Researcher: The target is an NADH:ubiquinone oxidoreductase 30 kDa subunit domain-containing protein from Desulfovibrionaceae, or possibly one domain of it.

Target sequence: MFANEQAVSVDTLIPECQKRFDEGLRLVGVSVVELKKDDAFDLLYHFDKDLELSHLRLTVPRLEPVPSISGVYFPALLYENEIKDQFGVNFQNILIDFGCTLYLEPEVVKSPFCTFTYVKKEKGKEEA

Starting 66-residue minibinder: QILKIFIHEKEDFYVEFTVYEDDNGKLWATLRYTTKKQPNGISAPIRIKKKESGKKMLDKIKEFFN

Modelled complex:
């Protein structure tokens, strides 16, 4: 647990990020801790203003949808794509989603949220 | 060391996406996005496995800003 840490939920994450953006805080990182005992993730959003660090902590079950903060802090899309690729966090609405291509060759990604389209979908059945 | 760079500048914001190779041959990507309200917005670099991934990322970023 960090000093200056605040717990949030999936419903309060974006409002709390927006508050910090409006106050002039800079996003300096997003990190993840896998909570194997609880089948869950801790997501930590790290902020800085005037060399003072502060943090938001979001604890979610492994499969729970997590809203992207990239609409508030655009650079977060890199962290979110990386975490999605590496840990399979179910991020929703990342402004630019690289489709889990950061690490994919040659191994198959383990996450149900990192899909690669089967060849059959490519053959003239492109909708949906 | 810089392998690919994309810069998009408008009156209200600046975007720079860079793929680079370090001295050990490892590939990285970083994103700088600045506005008047957030003039020093930079992400820490993330690892990428291969140059093709960097090109795909760059192409998607270009598409988003076009």

What is the site like?

Modeller: It is largely hydrophobic. Target F74, P75, L78 and Y79 form a helical patch, with F21 on one side and a loop running from L95 to Y103 on the other. All the structures and binding effects here are computed, and none is measured.

Researcher: What do the binder mutations Q38->H, I42->Q and F64->Y do?

Modeller: They are predicted to be about neutral, so we keep the starting design. Loop residue H38 adds a hydrogen bond to the backbone of target F21 and reaches G24. However, helix residue Y64 loses target L95, binder K37 loses its packing against F21, and Q42 finds no steady partner. Gains and losses may cancel.

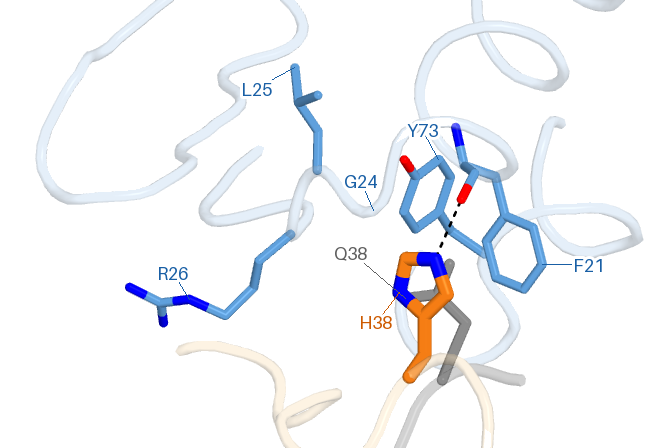
Q38->H near target F21 and G24, with the old side chain gray, the new one orange and target residues blue. In every panel, a dashed line is a polar contact in that particular model; the text follows the consensus of the predictions, so the two can differ.

Researcher: What about L31->N, R47->F and I48->K?

Modeller: Predicted binding is far weaker, and the binder cannot be reliably placed. Strand residue L31 normally nestles against target F74, L77 and L78, while R47 meets Y103 and I48 grazes L102. A polar asparagine probably suits that greasy patch poorly, though any of the three could contribute.

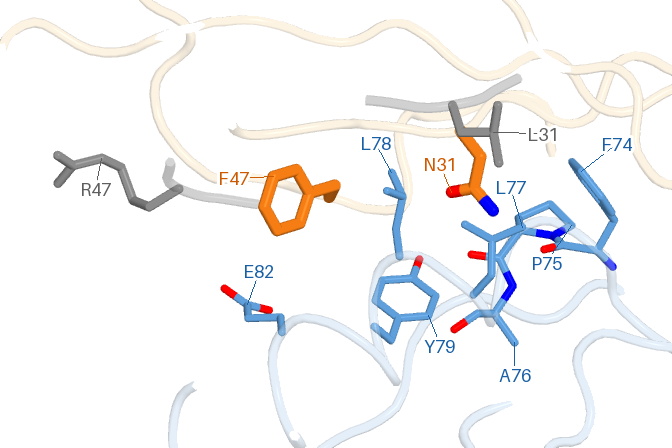
L31->N and R47->F laid onto the earlier pose, with target F74, L77 and L78.

Researcher: And F17->A with N40->L?

Modeller: This is a large predicted loss, with no dependable pose. F17 only brushes target L78, and N40 only brushes R26, so the contacts explain little. Removing a large ring from a strand may undermine the binder's own fold.

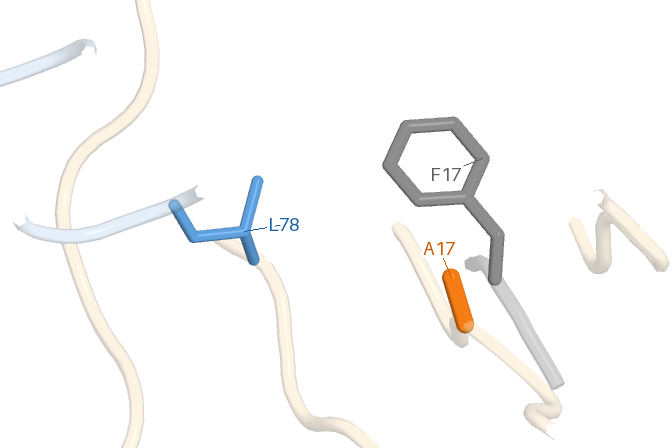
F17->A laid onto the earlier pose, beside target L78.

Researcher: How do S43->I, I46->L and K60->I fare?

Modeller: The modelled interface deteriorates. L46 keeps target L78 and E82 and adds L102, while I60 stays against F98. But I43 hardly reaches target Y79, and binder A44 loses its backbone hydrogen bond to that tyrosine. New hydrophobic contacts apparently do not compensate.

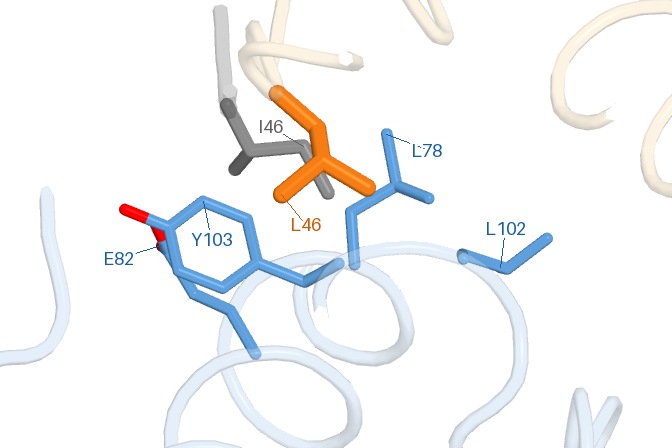
I46->L with target L78, E82 and L102.

Researcher: What happens with K60->E and F64->Y?

Modeller: Predicted binding is about the same, and neither is kept. E60 lies against target F98 as lysine does, and Y64 keeps F74, L95 and I96. These helix positions seem to tolerate a charge reversal and an added hydroxyl.

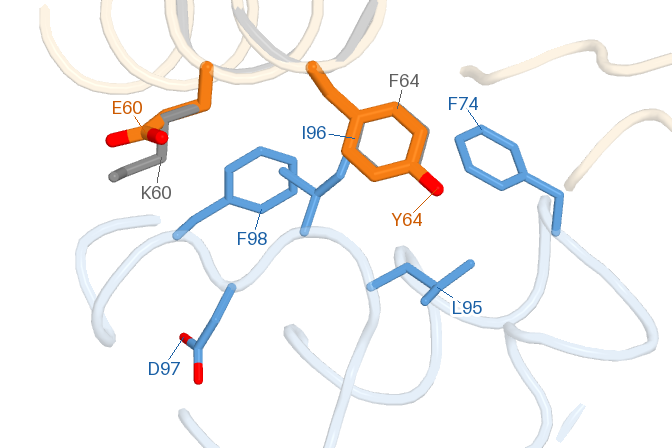
F64->Y and K60->E with target F74, L95, I96 and F98.

Researcher: And L31->Q with N40->H?

Modeller: By the model, this variant is far less likely to bind. Q31 hydrogen-bonds to the backbone of target P75 but gives up F74 and L77. Binder Y33 also loses F74, which now meets binder F13, V15 and F17. H40 still only skims target R26. A hydrogen bond looks a poor trade for leucine's hydrophobic fit.

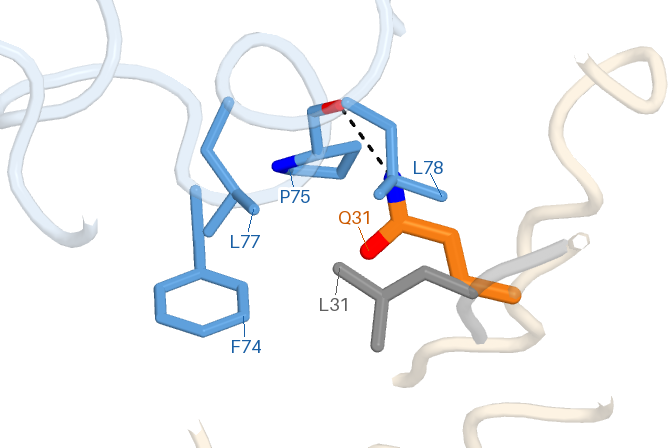
L31->Q with target F74, P75, L77 and L78.

Researcher: What about Y33->D and Q38->Y?

Modeller: Predicted binding is weaker. The pose shifts, strand residue D33 keeps target P75 but loses F74, and Y38 scarcely reaches F21. Binder K37 loses its packing there too. A short, charged aspartate is probably a poor cover for F74, although both sites change together.

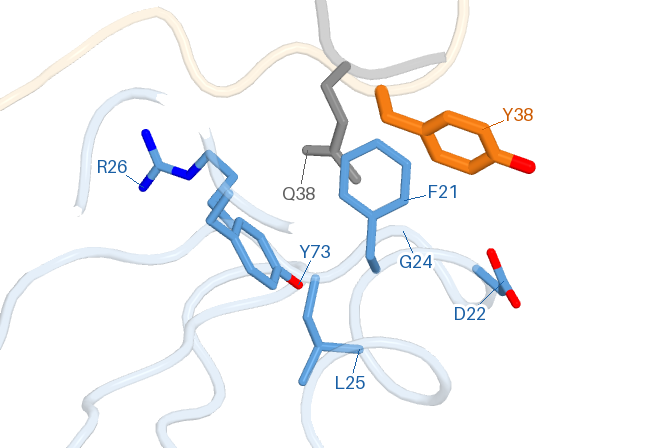
Q38->Y with target F21, D22 and G24.

Researcher: What do I46->N and S53->T do?

Modeller: They are predicted to be strongly deleterious, leaving the pose uncertain. Strand residue I46 normally rests on target L78 and E82, and helix residue S53 hydrogen-bonds to the backbone of T101. Putting an amide against L78 is the likelier cause, but it is not isolated.

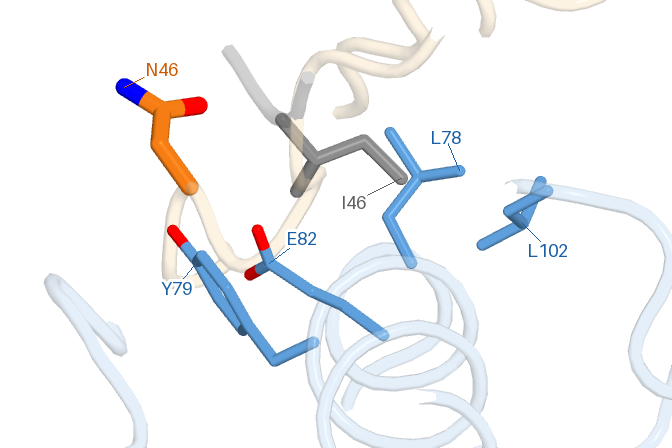
I46->N laid onto the earlier pose, with target L78 and E82.

Researcher: And R47->K, M57->R and I61->V?

Modeller: The modelled interface deteriorates sharply, and no clear pose emerges. Helix residues M57 and I61 normally cover target F98, with M57 also on L102, while R47 meets Y103. Arginine would bring charge into that hydrophobic contact, and valine would shorten the reach to F98.

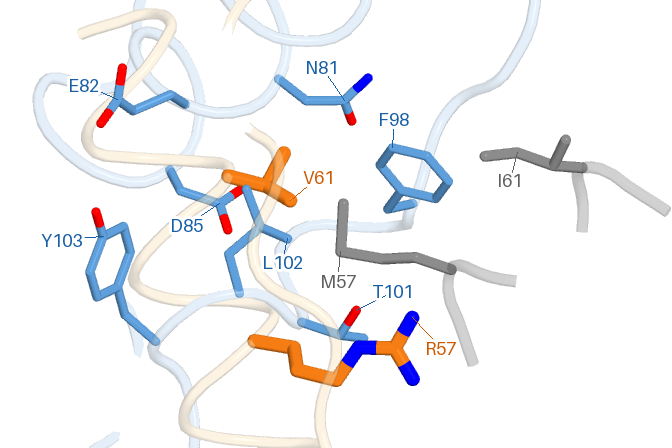
M57->R and I61->V laid onto the earlier pose, with target F98, L102 and Y103.

Researcher: How about Q38->N, N40->D and M57->R?

Modeller: The predicted loss is large, again without a reliable pose. The loop mutations alter Q38, against target F21, and N40, near R26. Sharing M57->R with the previous variant strengthens the suspicion that target F98 and L102 need a nonpolar partner.

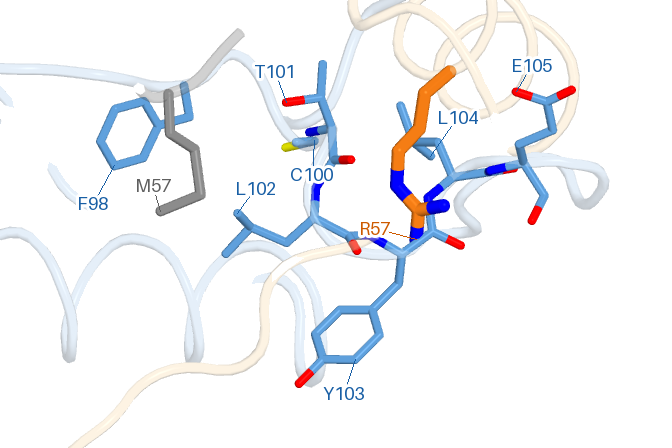
M57->R laid onto the earlier pose, with target F98 and L102.

Researcher: What do Q38->H, P45->T and K60->E do?

Modeller: Predicted binding is far stronger, making this the best design so far. H38 hydrogen-bonds to the backbone of target F21 and lies against F21, G24 and L25. T45 grazes Y79, and E60 stays on F98. As the pose shifts, binder V15 gains target F74, L31 gains P75 and I42 gains F21, although A44 loses its hydrogen bond to Y79.

Q38->H and K60->E have each appeared in neutral variants, so P45->T or the combination may matter. Replacing proline restores a backbone NH and could let the strand settle differently. All three carry forward.

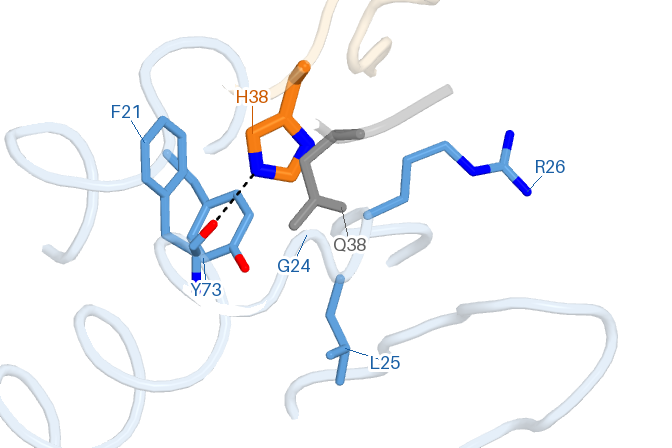
Q38->H with target F21, G24 and L25.

Researcher: On that design, what about H38->E, I42->P and E52->V?

Modeller: Binding becomes far less likely, by the model, and the pose is unresolved. The variant removes the histidine at target F21 and the isoleucine now nestled among F21, R26, L27, Y73 and P75. Proline may also distort the strand. E52 has no regular partner to lose.

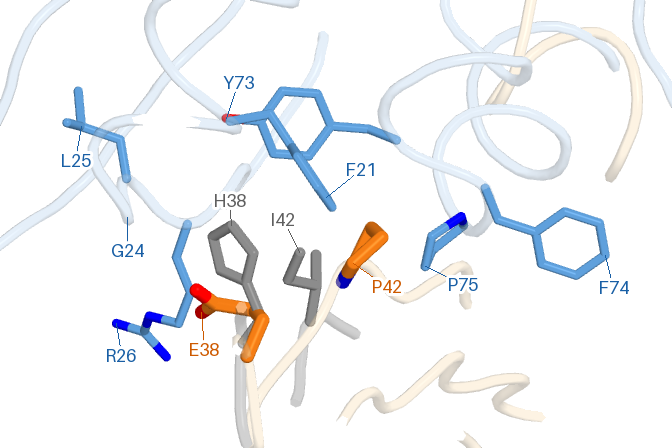
I42->P and H38->E laid onto the earlier pose, with target F21, R26, Y73 and P75.

Researcher: And Y33->K with S53->V?

Modeller: The modelled interface improves, and both join the best design so far. With a shift in pose, K33 keeps target F74 and P75, probably through its long aliphatic stem, which aspartate lacks. V53 trades serine's hydrogen bond to target T101 for hydrophobic contact with L102. Either mutation could supply the gain.

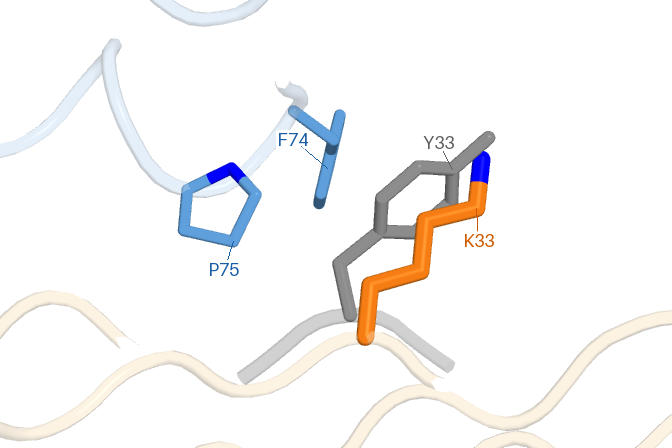
Y33->K with target F74 and P75.

Researcher: What happens with G41->K and F65->W?

Modeller: They are predicted to be highly deleterious, with no convincing placement. Helix residue F65 normally meets target F74, where tryptophan may be too bulky. G41 only grazes target R26, but lysine could strain the loop or repel that arginine.

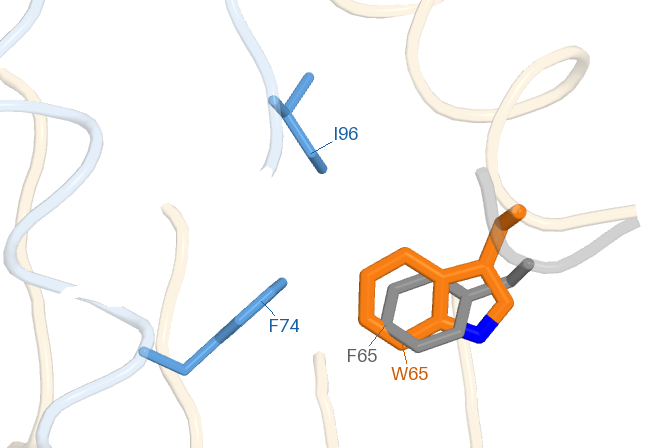
F65->W laid onto the earlier pose, with target F74 and I96.

Researcher: And H38->Y, I46->L and K49->N?

Modeller: Predicted binding is much weaker, and the pose is uncertain. The variant replaces the histidine bonded to target F21, reshapes the side chain against L78, Y79 and E82, and shortens the one against Y103. Y38 and L46 have each appeared in an earlier predicted loss, though never alone.

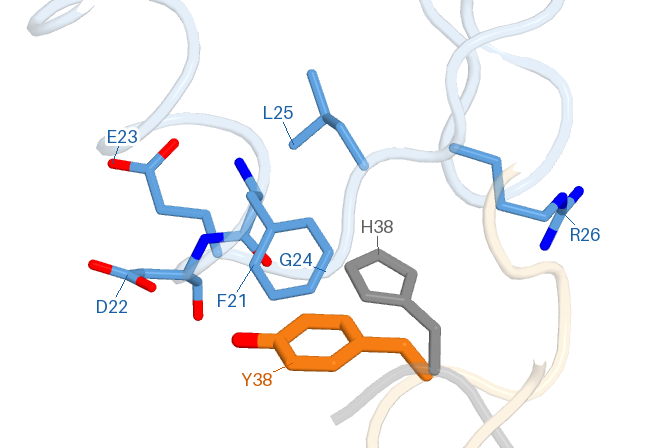
H38->Y laid onto the earlier pose, with target F21, G24 and L25.

Researcher: What about K49->I, K51->A and E52->I?

Modeller: The result is a large predicted loss, with no trustworthy pose. Only loop residue K49 has a steady partner, target Y103, so the contacts say little. Stripping charges from the start of the binder's helix may disturb its structure.

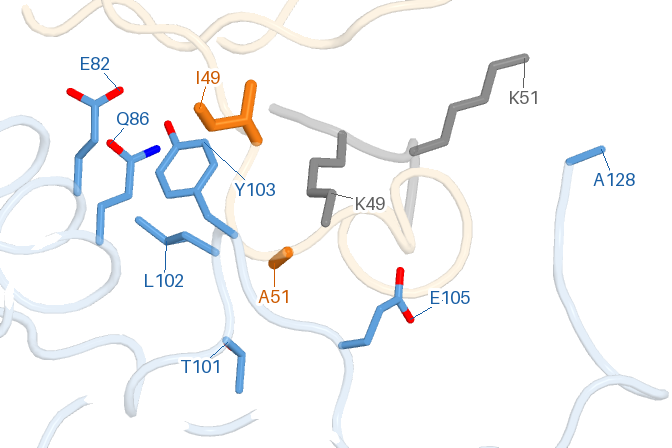
K49->I and K51->A laid onto the earlier pose, with target Y103 and E105.

Researcher: How do A44->L and M57->L fare?

Modeller: The modelled interface deteriorates greatly, and the binder has no assured position. Strand residue A44 fits against target P75, L78 and Y79, probably with little room for leucine. A branched leucine may also fit F98 and L102 less well than flexible methionine.

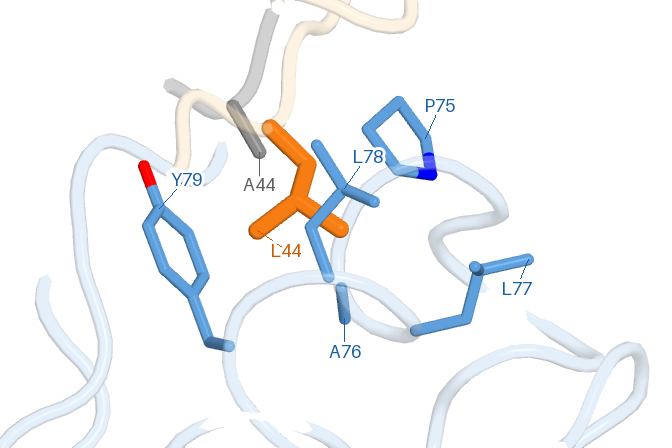
A44->L laid onto the earlier pose, with target P75, L78 and Y79.

Researcher: And K33->Y with H38->N?

Modeller: This variant is less likely to bind, by the model. Y33 meets target F74 and P75 just as lysine does. N38, however, loses the backbone hydrogen bond and only skims F21 and G24, while binder K37 loses its packing on F21. The contacts point to position 38, though the return to tyrosine may contribute.

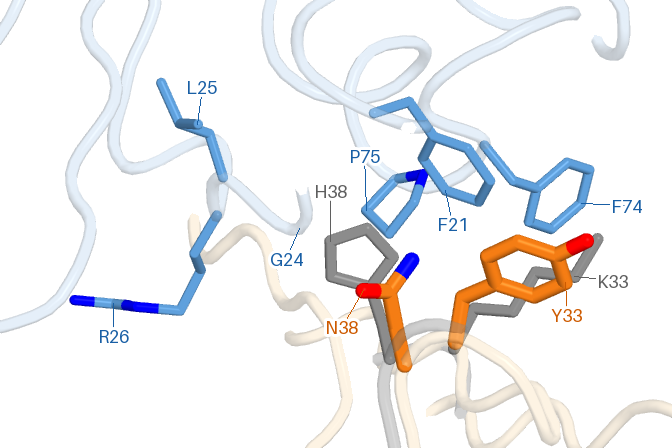
H38->N and K33->Y with target F21, G24, F74 and P75.

Researcher: What do K37->L, E52->Q and I61->T do?

Modeller: They are predicted to be roughly neutral and are not kept. L37 holds target F21 but loses D22, T61 holds I96 but loses F98, and Q52 has no steady partner. Those lost contacts seem dispensable here.

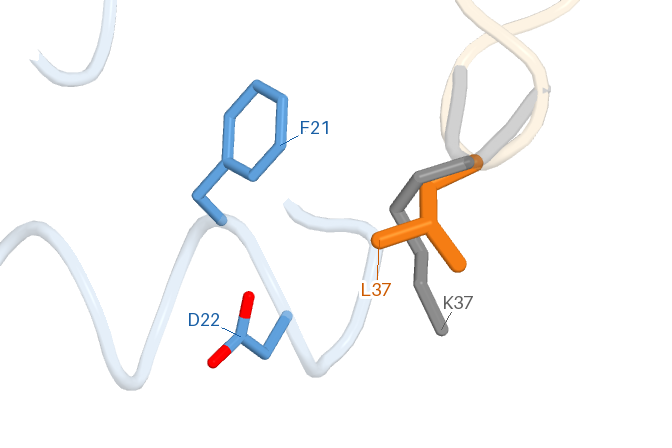
K37->L with target F21 and D22.

Researcher: Which design comes out best overall?

Modeller: The one carrying Y33->K, Q38->H, P45->T, S53->V and K60->E. Its predicted binding is far stronger than the starting design's, and its modelled interface is confident.

Final sequence: QILKIFIHEKEDFYVEFTVYEDDNGKLWATLRKTTKKHPNGISATIRIKKKEVGKKMLDEIKEFFN

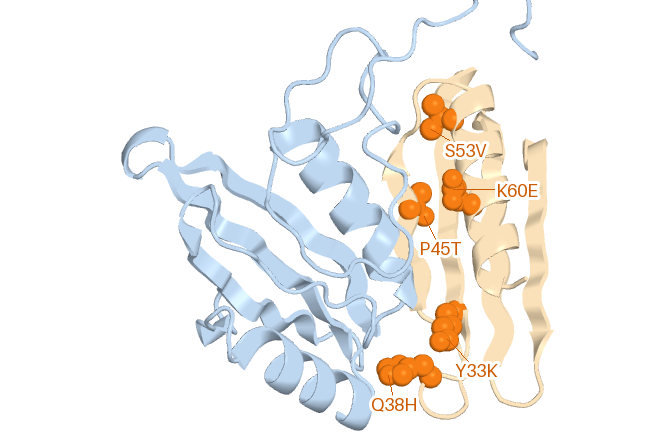
The final complex, with the target pale blue, the binder pale orange and side chains that differ from the start as orange spheres.

Researcher: So what does this target want from a binder?

Modeller: The predictions favor hydrophobic cover for target F74, P75, L78 and Y79. Binder L31 and I46 supply it, with a small alanine at 44, a long stem at 33, and aromatic rings at 64 and 65. At target F21, they favor histidine at 38, which both packs and hydrogen-bonds to the backbone, with I42 alongside and threonine at 45 further along that strand. Target F98 and L102 suit nonpolar M57 and V53, while R47 and K49 meet Y103. Binder positions 37, 60 and 61 look more forgiving.

The predictions argue against polar residues at 31 and 46, aspartate at 33, proline at 42, arginine at 57, extra bulk at 41, 44 or 65, and removing the ring at 17. Because every variant combines mutations, each of these preferences remains an inference.